Target, Sm protein F from Trichonephila: MSTVSVPIVNPKPFLRSLVGKWVNVKLKWGLEYRGRLVISDVYMNLQLELVEEYTEKEVHGRMDKLIIRCNNVLHIHELDNEETEKIVQYWQSRGRLEK

Starting binder, a nanobody: QVQLQESGGGLVQAGGSLTLSCAVSGLTSSIDVMGWFRQAPGKEREFVAAIRLIIGATYYTDSVKGRFTISRDNAKNTVFLQMNSLKPEDTAVYYCAAISERRLPRAIRAKYYDYWGQGTQVTVSS

The predicted pose of the binder on its target:
């Protein structure tokens, strides 16, 4: 039994596993967006809903939907439990998510 | 050097619509964000709407959300503010503004805007 760590060269299965989850998307120039990933198309464009824009770890913008072209993405990851609770609580308080 | 020229202001009845335009000239390839601000007499200049040109993200202050739409043309040399369902409270001088360079600026804060137009008056009568 061997476990070989190789670079990930096809990110599509990983991106598909994130659909429906709360993610953080960092752009190549440092802006970050958090939201629920709704769609990841064949070109790896990301559609987020219930979005918060972060600069320097502060929320400075919110929007219902954002489509991020893959060529602008530096990385994407799922939010941890604490991060998820904060964004979910905000949108619940605004009536955009059910309790 | 970037220059901004607003147009489209005027007098309109409450409930009416206006479209503001902002023509952008000069070193336009350096522009990251275009925004609209407004200032009523005796009040501080306030954020209205902005668009990040590369990613297409749009921002609106709460009082205009659902009524105003910021957009741009295909050549990206003109930015528009479609203002519907206008109220007397929308009366102000409207300024187009721009941020150059992608230094993570907050699009809603006036202090991050490098370039400003001269403003166009919008008056909404009751």
């Amino acid at each position: 039994m061997s476990t070989v760590s190789v670079p990930i060269v096809n990110p599509k299965p990983f991106l598909r596993s994130l659909v429906g989850k709360w993610v953080n998307v960092k752009l190549k120039w440092g802006l970050e967006y958090r939201g629920r990933l709704v769609i990841s198309d064949v070109y790896m464009n990301l559609q987020l809903e219930l979005v918060e824009e972060y600069t320097e770890k502060e929320v400075h913008g919110r929007m219902d939907k954002l489509i991020i072209r893959c060529n602008n993405v530096l990385h994407i990851h799922e939010l941890d439990n604490e991060e998820t609770e904060k964004i979910v609580q905000y949108w619940q308080s605004r009536g955009r998510l059910e309790k | 050097q970037v220059q901004l020229q607003e147009s489209g202001g005027g007098l309109v009845q409450a409930g009416g619509s206006l479209t503001l335009s902002c023509a952008v000239s000069g070193l336009t390839s350096s522009i990251d964000v275009m925004g609209w601000f407004r200032q009523a007499p005796g009040k501080e200049r306030e954020f209205v709407a902005a668009i990040r040109l590369i990613i297409g993200a749009t921002y609106y202050t709460d009082s205009v959300k659902g009524r105003f739409t910021i957009s741009r043309d295909n050549a990206k040399n003109t930015v528009f503010l479609q203002m519907n369902s206008l109220k007397p409270e929308d009366t102000a001088v409207y300024y187009c503004a721009a941020i150059s360079e992608r230094r993570l600026p907050r699009a809603i804060r006036a202090k991050y805007y490098d370039y400003w137009g001269q403003g166009t008056q919008v008056t909404v009568s009751s």

The site lies mainly on the target's strands. It offers nonpolar and aromatic side chains (Leu27, Leu31, Tyr33, Val51, Met63, Leu66 and the loop residue Trp29) and a polar stretch that includes Glu53, Thr55, Glu56, Glu58 and His60. The nanobody, numbered sequentially rather than by an antibody scheme, meets it with CDR2 and CDR3. All structures and binding outcomes here are computer predictions, not measurements. Each mutant is made from and compared with the parent, the best design so far.

## Mutant 1

What do Y59K, R102V and R106H do together? In CDR2, Tyr59 hydrogen-bonds to the target's Tyr33 and Glu53 and lies against Gly61 and Met63. In CDR3, Arg102 grazes Trp29, while Arg106 pairs with Glu58 and rests on His60.

Predicted affinity falls, and the starting design stays. No reliable pose emerges. Losing both an aromatic contact and a salt bridge could be responsible, but the changes cannot be separated.

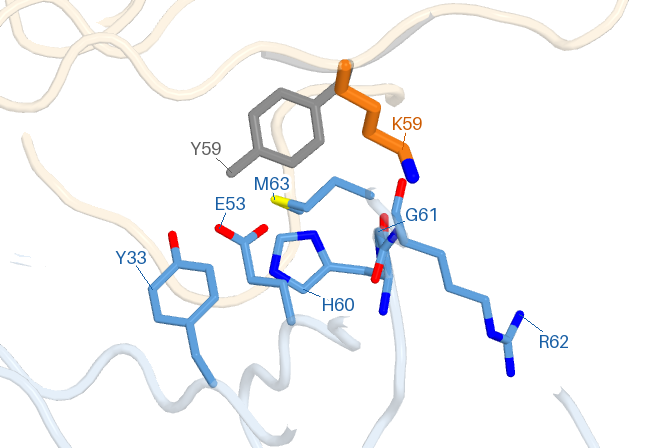
Y59K laid onto the parent's pose near target Tyr33, Glu53 and Met63, with the old side chain gray, the new one orange and target residues blue. Only one of the repeated predictions is pictured each time, with dashes for its possible hydrogen bonds; the description keeps to bonds found in a majority of the models.

## Mutant 2

Can Y59Q alone stand in for the tyrosine that bonds to the target's Tyr33 and Glu53?

The change is predicted to be damaging and is dropped. The binder cannot be placed with confidence. Glutamine can form hydrogen bonds, but may be too flexible to replace a ring here.

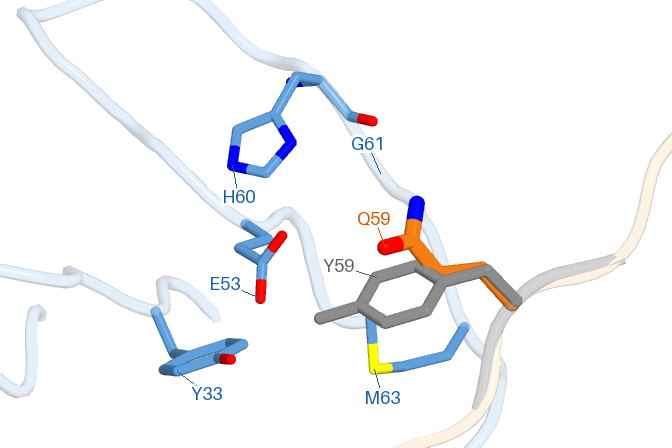
Y59Q overlaid on the parent's pose, beside target Tyr33, Glu53 and Met63.

## Mutant 3

How does Y59H fare, with a smaller ring facing the target's Tyr33, Glu53, Gly61 and Met63?

It brings a predicted gain and becomes the parent. His59 keeps the hydrogen bond and packing with Glu53 but gives up the other contacts, while the binder's Ala57 now meets Tyr33. A compact polar ring may let CDR2 settle closer.

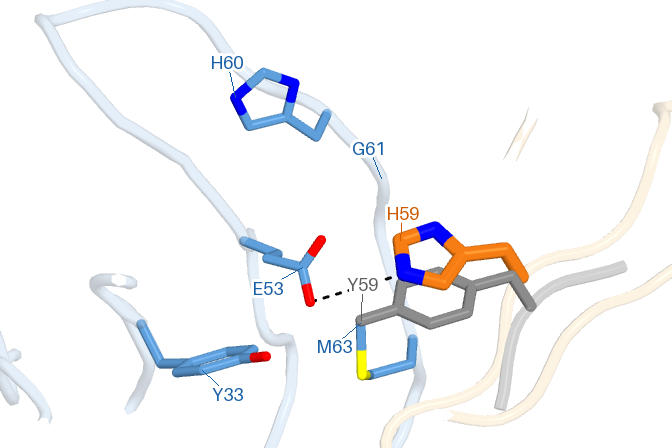
Y59H with target Tyr33, Glu53, His60 and Met63.

## Mutant 4

What follows from A57F, R102K and A110E? Ala57 in CDR2 sits against the target's Tyr33, Met63 and Leu66. In CDR3, Arg102 leans on Trp29 and Ala110 has no lasting contact.

The result is a large predicted loss, so the parent stands. With no trustworthy pose, this mutant alone cannot show whether the added bulk, the altered basic side chain or the new acid is at fault.

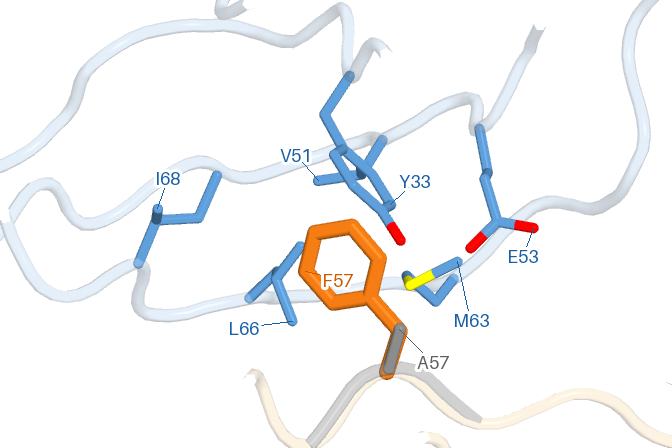
A57F placed on the parent's pose among target Tyr33, Val51, Met63 and Leu66.

## Mutant 5

What happens with T58M, H59K and L104S? Thr58 brushes the target's Arg62 and Met63, His59 bonds to Glu53, and Leu104 in CDR3 contacts Trp29, Gly30, Leu31 and Thr55.

The set is expected to reduce affinity sharply and is discarded. The pose is uncertain. Both mutants with Lys59 rank lower, hinting that a positive charge near Glu53 cannot replace the ring, though each carries other changes.

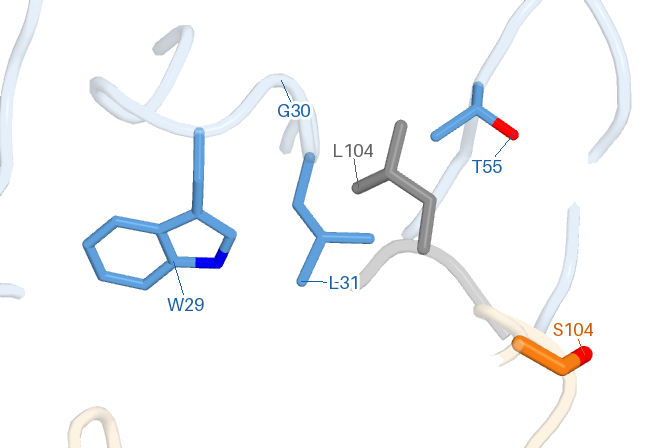
L104S on the parent's pose, near target Trp29, Gly30, Leu31 and Thr55.

## Mutant 6

Does S29D matter, at a CDR1 serine that makes no consistent contact with the target?

It is predicted to be tolerated, ranking about level with the parent, which is retained. Asp29 also stays clear of the target, so its charge probably has little to act on.

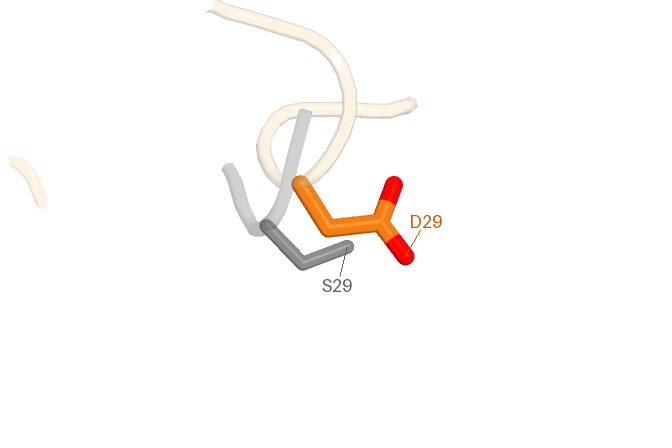
S29D, with no target residue near enough to draw.

## Mutant 7

How do R52L, H59Y and L104V compare with the parent? Arg52 in CDR2 rests on the target's Leu31 and forms a salt bridge with Glu53. His59 also bonds to Glu53, and Leu104 lies along Trp29, Gly30, Leu31 and Thr55.

This mutant ranks far lower and is set aside, with no dependable pose. It undoes the favorable histidine change, and Leu52 cannot pair with an acid, so weaker support for Glu53 is one plausible cause.

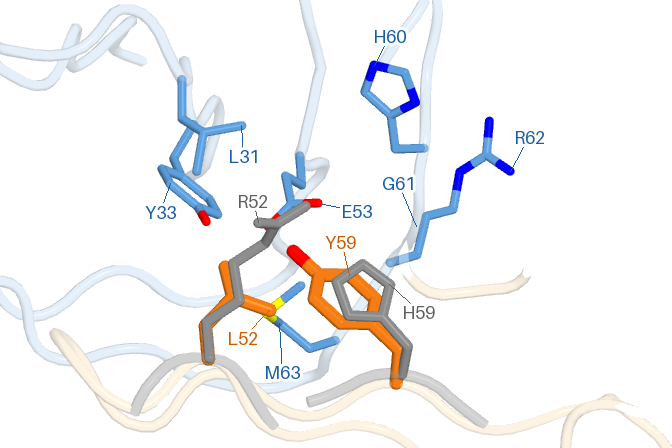
H59Y and R52L superimposed on the parent's pose, with target Leu31, Tyr33 and Glu53.

## Mutant 8

What does L104Y do where leucine touches the target's Trp29, Gly30, Leu31 and Thr55?

Predicted affinity falls, and Leu104 stays. Tyrosine still reaches Trp29 and Leu31 but loses Gly30 and Thr55, suggesting that the larger ring fits this surface less well.

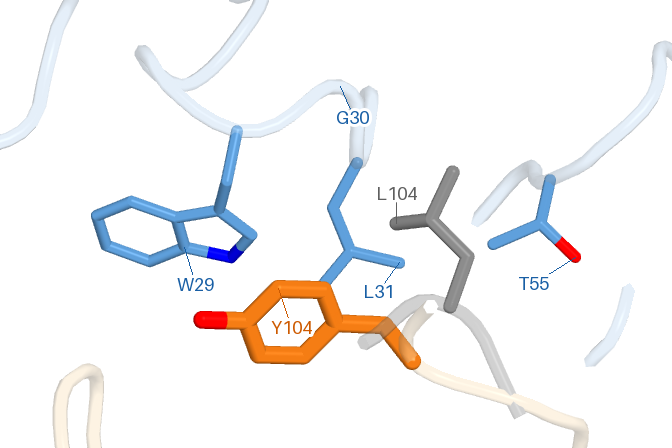
L104Y beside target Trp29, Gly30, Leu31 and Thr55.

## Mutant 9

What comes of A57F and R102K with K111E? Ala57 touches the target's Tyr33, Met63 and Leu66, Arg102 touches Trp29, and Lys111 in CDR3 has no regular partner.

The combination is predicted to be advantageous and becomes the parent. Phe57 keeps alanine's contacts and adds Glu53, Gly61 and Arg62, apparently filling spare room. Lys102 and Glu111 make no stable contact. Elsewhere, His59 bonds to the backbone of target His60, and Arg106 gains a salt bridge with Glu56.

No single change is isolated. However, mutant 4 shares A57F and R102K, so its loss probably stems from A110E, unless K111E is a strong help here.

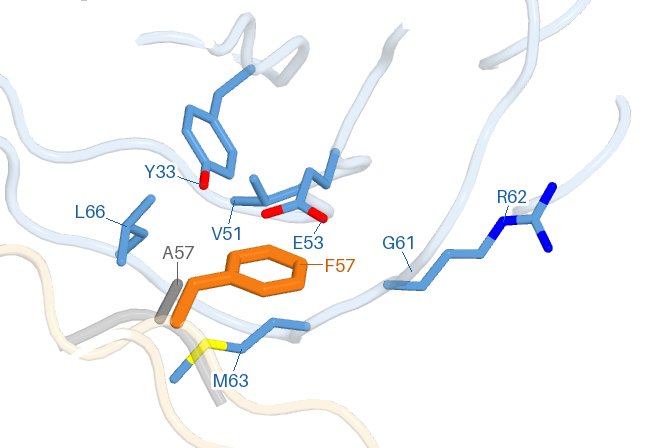
A57F surrounded by target Tyr33, Val51, Glu53, Arg62, Met63 and Leu66.

## Mutant 10

What is the effect of D32G, at a CDR1 aspartate with no persistent target contact?

Predicted affinity rises, and the change is carried forward. Gly32 makes no contact either, and the binder's Leu104 loses its packing on Gly30, so contacts do not explain the gain. Removing an acid near an acidic site, or freeing the loop, might help.

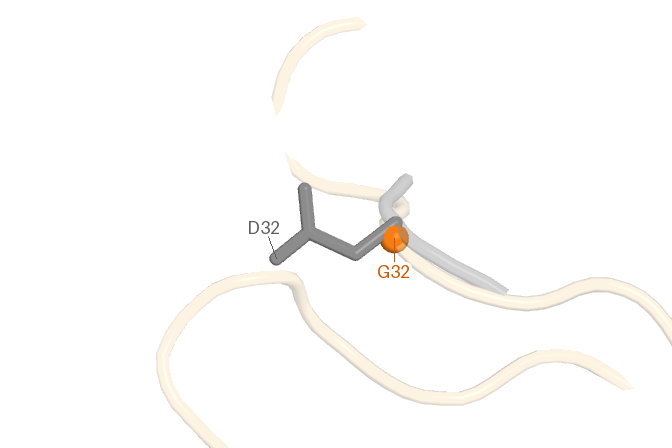
D32G, with no target residue within drawing range.

## Mutant 11

How does L104Y behave in this parent, where Leu104 only skims the target's Leu31?

It is predicted to be very damaging and is not kept. Tyr104 just grazes Trp29, although His59 gains packing on His60. Tyrosine ranks lower in both backgrounds, so its bulk probably disturbs how CDR3 sits.

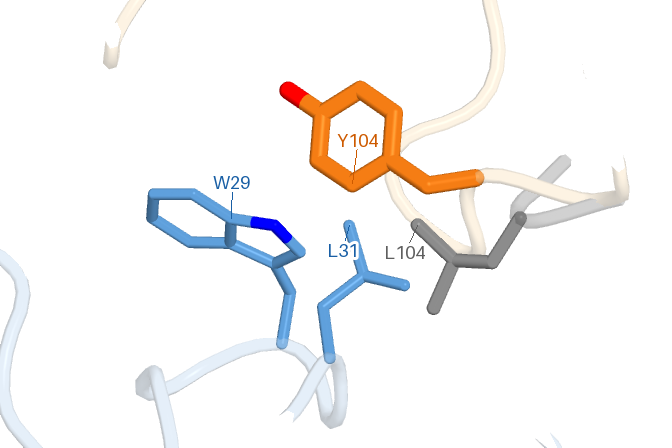
L104Y near target Trp29 and Leu31.

## Mutant 12

What does I55Q do to the CDR2 position that nestles against the target's Leu27 and Tyr33?

A large predicted loss follows, and Ile55 remains. The complex has no well-defined pose. A polar amide is probably a poor replacement for a branched hydrocarbon on this nonpolar patch.

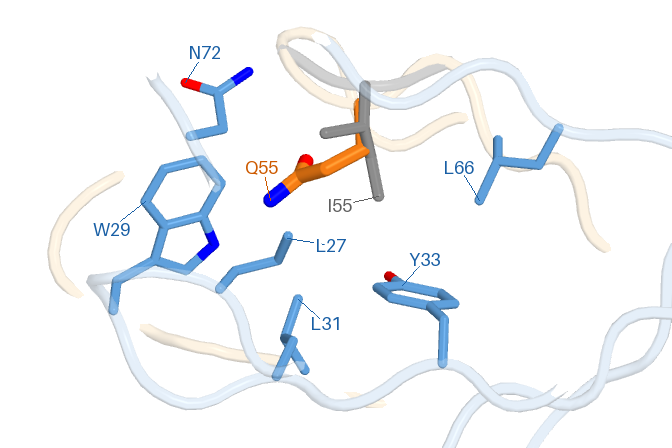
I55Q laid onto the parent's pose, with target Leu27, Leu31, Tyr33 and Leu66.

## Mutant 13

How do G56A, F57Y and R106N fare? Gly56 lightly touches the target's Met63 and Leu66. Phe57 spans Tyr33, Val51, Glu53, Gly61, Arg62, Met63 and Leu66, while Arg106 pairs with Glu58 and lies on His60.

They rank far lower and are dropped. No convincing pose is found. Crowding in CDR2 and the missing positive charge in CDR3 are both possible causes.

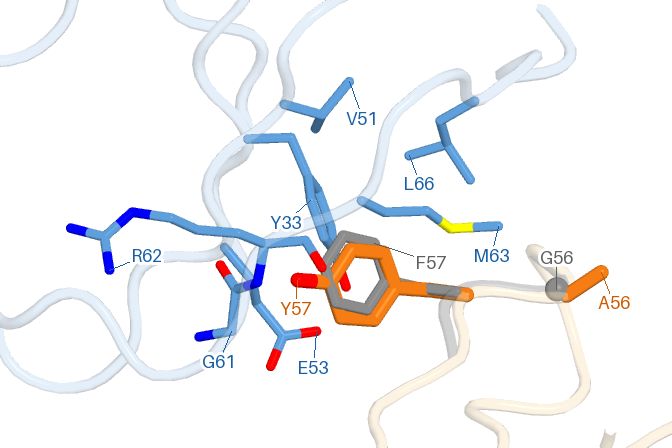
F57Y and G56A on the parent's pose, among target Tyr33, Val51, Met63 and Leu66.

## Mutant 14

What does R106H do by itself, replacing the arginine that engages the target's Glu58 and His60?

It is expected to reduce affinity greatly, so Arg106 stays. His106 holds no steady contact. Shorter and mostly uncharged, histidine probably can neither reach nor pair with the acid.

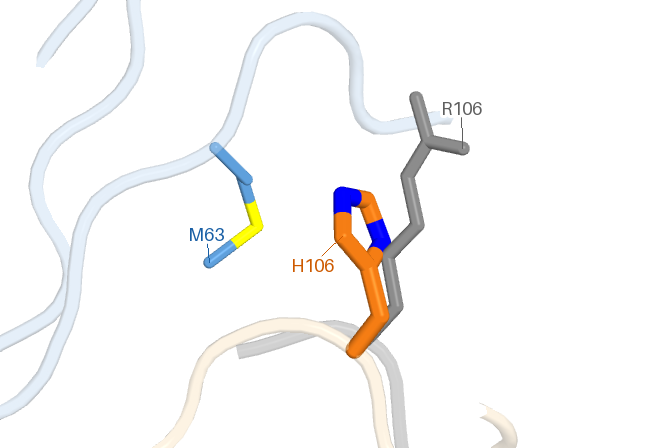
R106H, with the parent laid onto the mutant's pose and target Met63 drawn.

## Mutant 15

What results from R103A, L104A and I108Y, all in CDR3? Arg103 and Ile108 have no lasting target contacts, and Leu104 only brushes Leu31.

Together they are expected to enhance affinity greatly, and this mutant becomes the parent. Ala103 settles on the target's Trp29, Ala104 still grazes Leu31, and Tyr108 both packs against and hydrogen-bonds to His60. The backbone of the binder's Pro105 also bonds to Thr55. Smaller side chains may let the loop approach while tyrosine adds an anchor, but the credit belongs to the set.

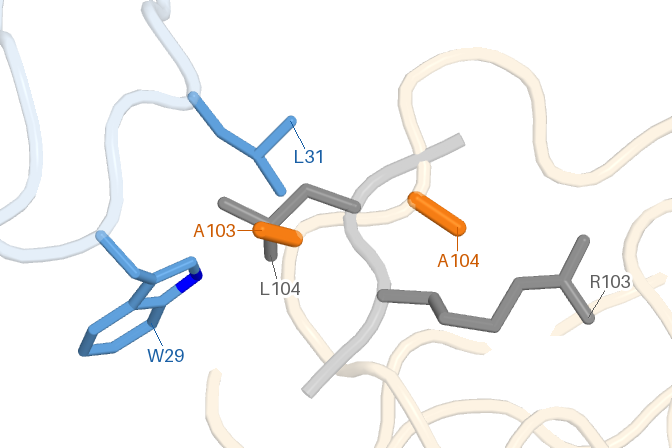
R103A and L104A near target Trp29 and Leu31, with the parent laid onto the mutant's pose.

## Mutant 16

What does F57Y do alone, adding a hydroxyl to the ring that sits among the target's Tyr33, Val51, Met63 and Leu66?

Predicted affinity falls steeply, and Phe57 is retained. Tyr57 hydrogen-bonds to the backbone of Gly61 and Arg62 but loses Val51, and the binder's Pro105 comes away from Glu56. The new bonds apparently do not repay the disturbed packing.

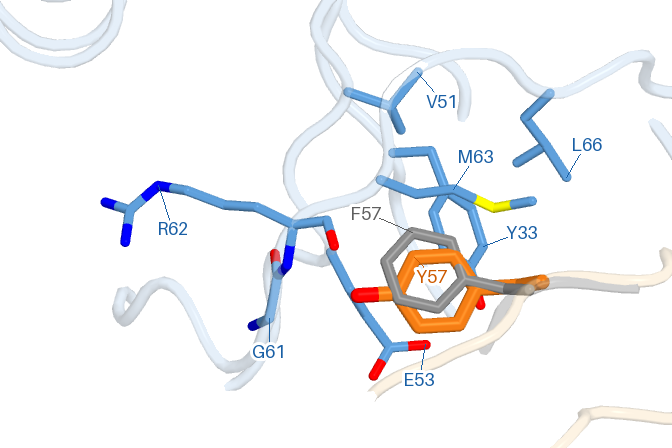
F57Y with target Tyr33, Val51, Gly61, Arg62 and Met63.

## Mutant 17

How do the conservative changes I54V, F57L and R106K compare? Ile54 in CDR2 rests on the target's Trp29, and Phe57 fills the patch around Tyr33 and Met63. Arg106 now pairs with Glu56 and lies on His60.

The trio is predicted to be strongly damaging, leaving the parent in place. Val54 keeps Trp29, but Leu57 loses Val51, Gly61 and Arg62, and Lys106 keeps His60 without the salt bridge. Similar chemistry with less reach seems insufficient, though each change's share is unknown.

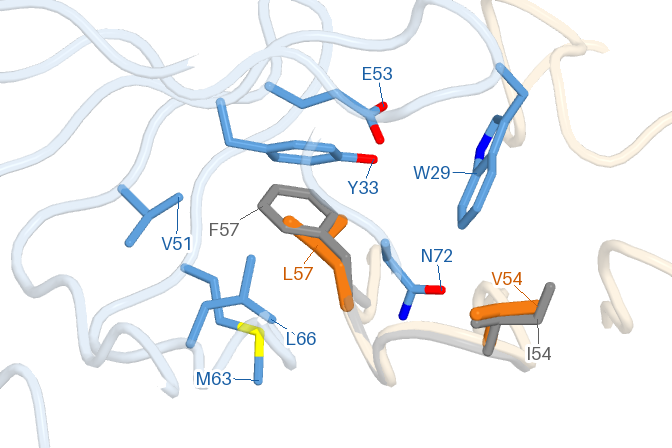
F57L and I54V near target Trp29, Tyr33, Val51 and Met63.

## Mutant 18

What about I54N, P105L and R106L? Ile54 contacts the target's Trp29. Pro105 touches Glu56 and bonds through its backbone to Thr55, and Arg106 engages Glu56 and His60.

The mutant ranks much lower and is not adopted. Its placement is unreliable. A polar group against tryptophan, a looser loop and a lost salt bridge could each contribute.

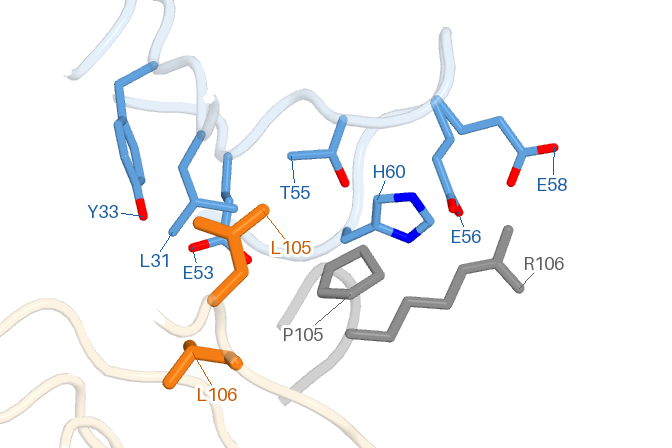
P105L and R106L overlaid on the parent's pose, near target Thr55, Glu56, Glu58 and His60.

## Mutant 19

What does K102L do, now that Lys102 lies against the target's Trp29?

It gives a large predicted loss, so lysine stays. No clear pose is available to explain this. Leucine might seem suited to a tryptophan, but a long, positively charged side chain may fit better beside the electron-rich ring.

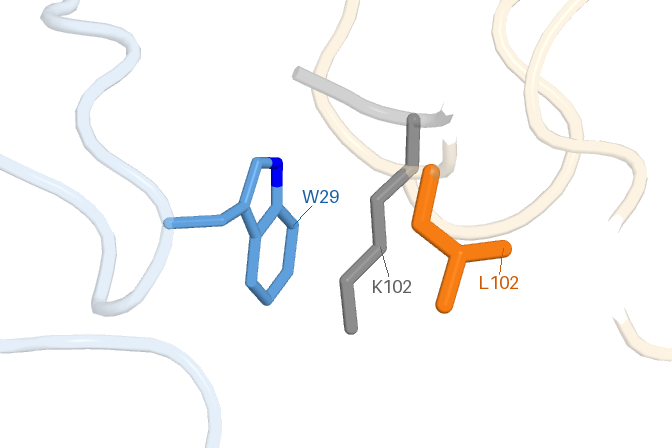
K102L placed on the parent's pose beside target Trp29.

## What the target wants

The best design overall is mutant 15, which carries D32G, A57F, Y59H, R102K, R103A, L104A, I108Y and K111E. It ranks far higher than the start and has a confidently predicted interface.

Final sequence: QVQLQESGGGLVQAGGSLTLSCAVSGLTSSIGVMGWFRQAPGKEREFVAAIRLIIGFTHYTDSVKGRFTISRDNAKNTVFLQMNSLKPEDTAVYYCAAISEKAAPRAYRAEYYDYWGQGTQVTVSS

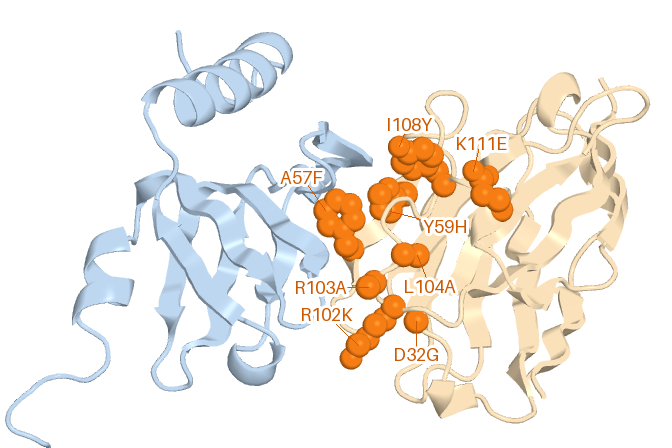
The final complex, with the target pale blue, the binder pale orange and side chains that differ from the start as orange spheres.

In CDR2, the predictions favor nonpolar packing beside polar partners for the target's Glu53. Ile55 covers Leu27 and Tyr33, Ile54 meets Trp29, and Phe57 fills the space bounded by Tyr33, Val51, Met63 and Leu66. Arg52 supplies a salt bridge to Glu53 and His59 a hydrogen bond, with histidine preferred to tyrosine or glutamine.

In CDR3, they favor a long basic residue at 102 against Trp29, and Arg106 within reach of Glu56 or Glu58. Alanines at 103 and 104 and Tyr108 against His60 are supported as a group, with Pro105 bonding through its backbone to Thr55. Away from the interface, glycine is preferred to aspartate at binder position 32.

The clearest things to avoid are a polar amide at 55, tyrosine at 57 or 104, leucine at 102 and histidine at 106. An acid at 110 is also suspect, on less direct evidence.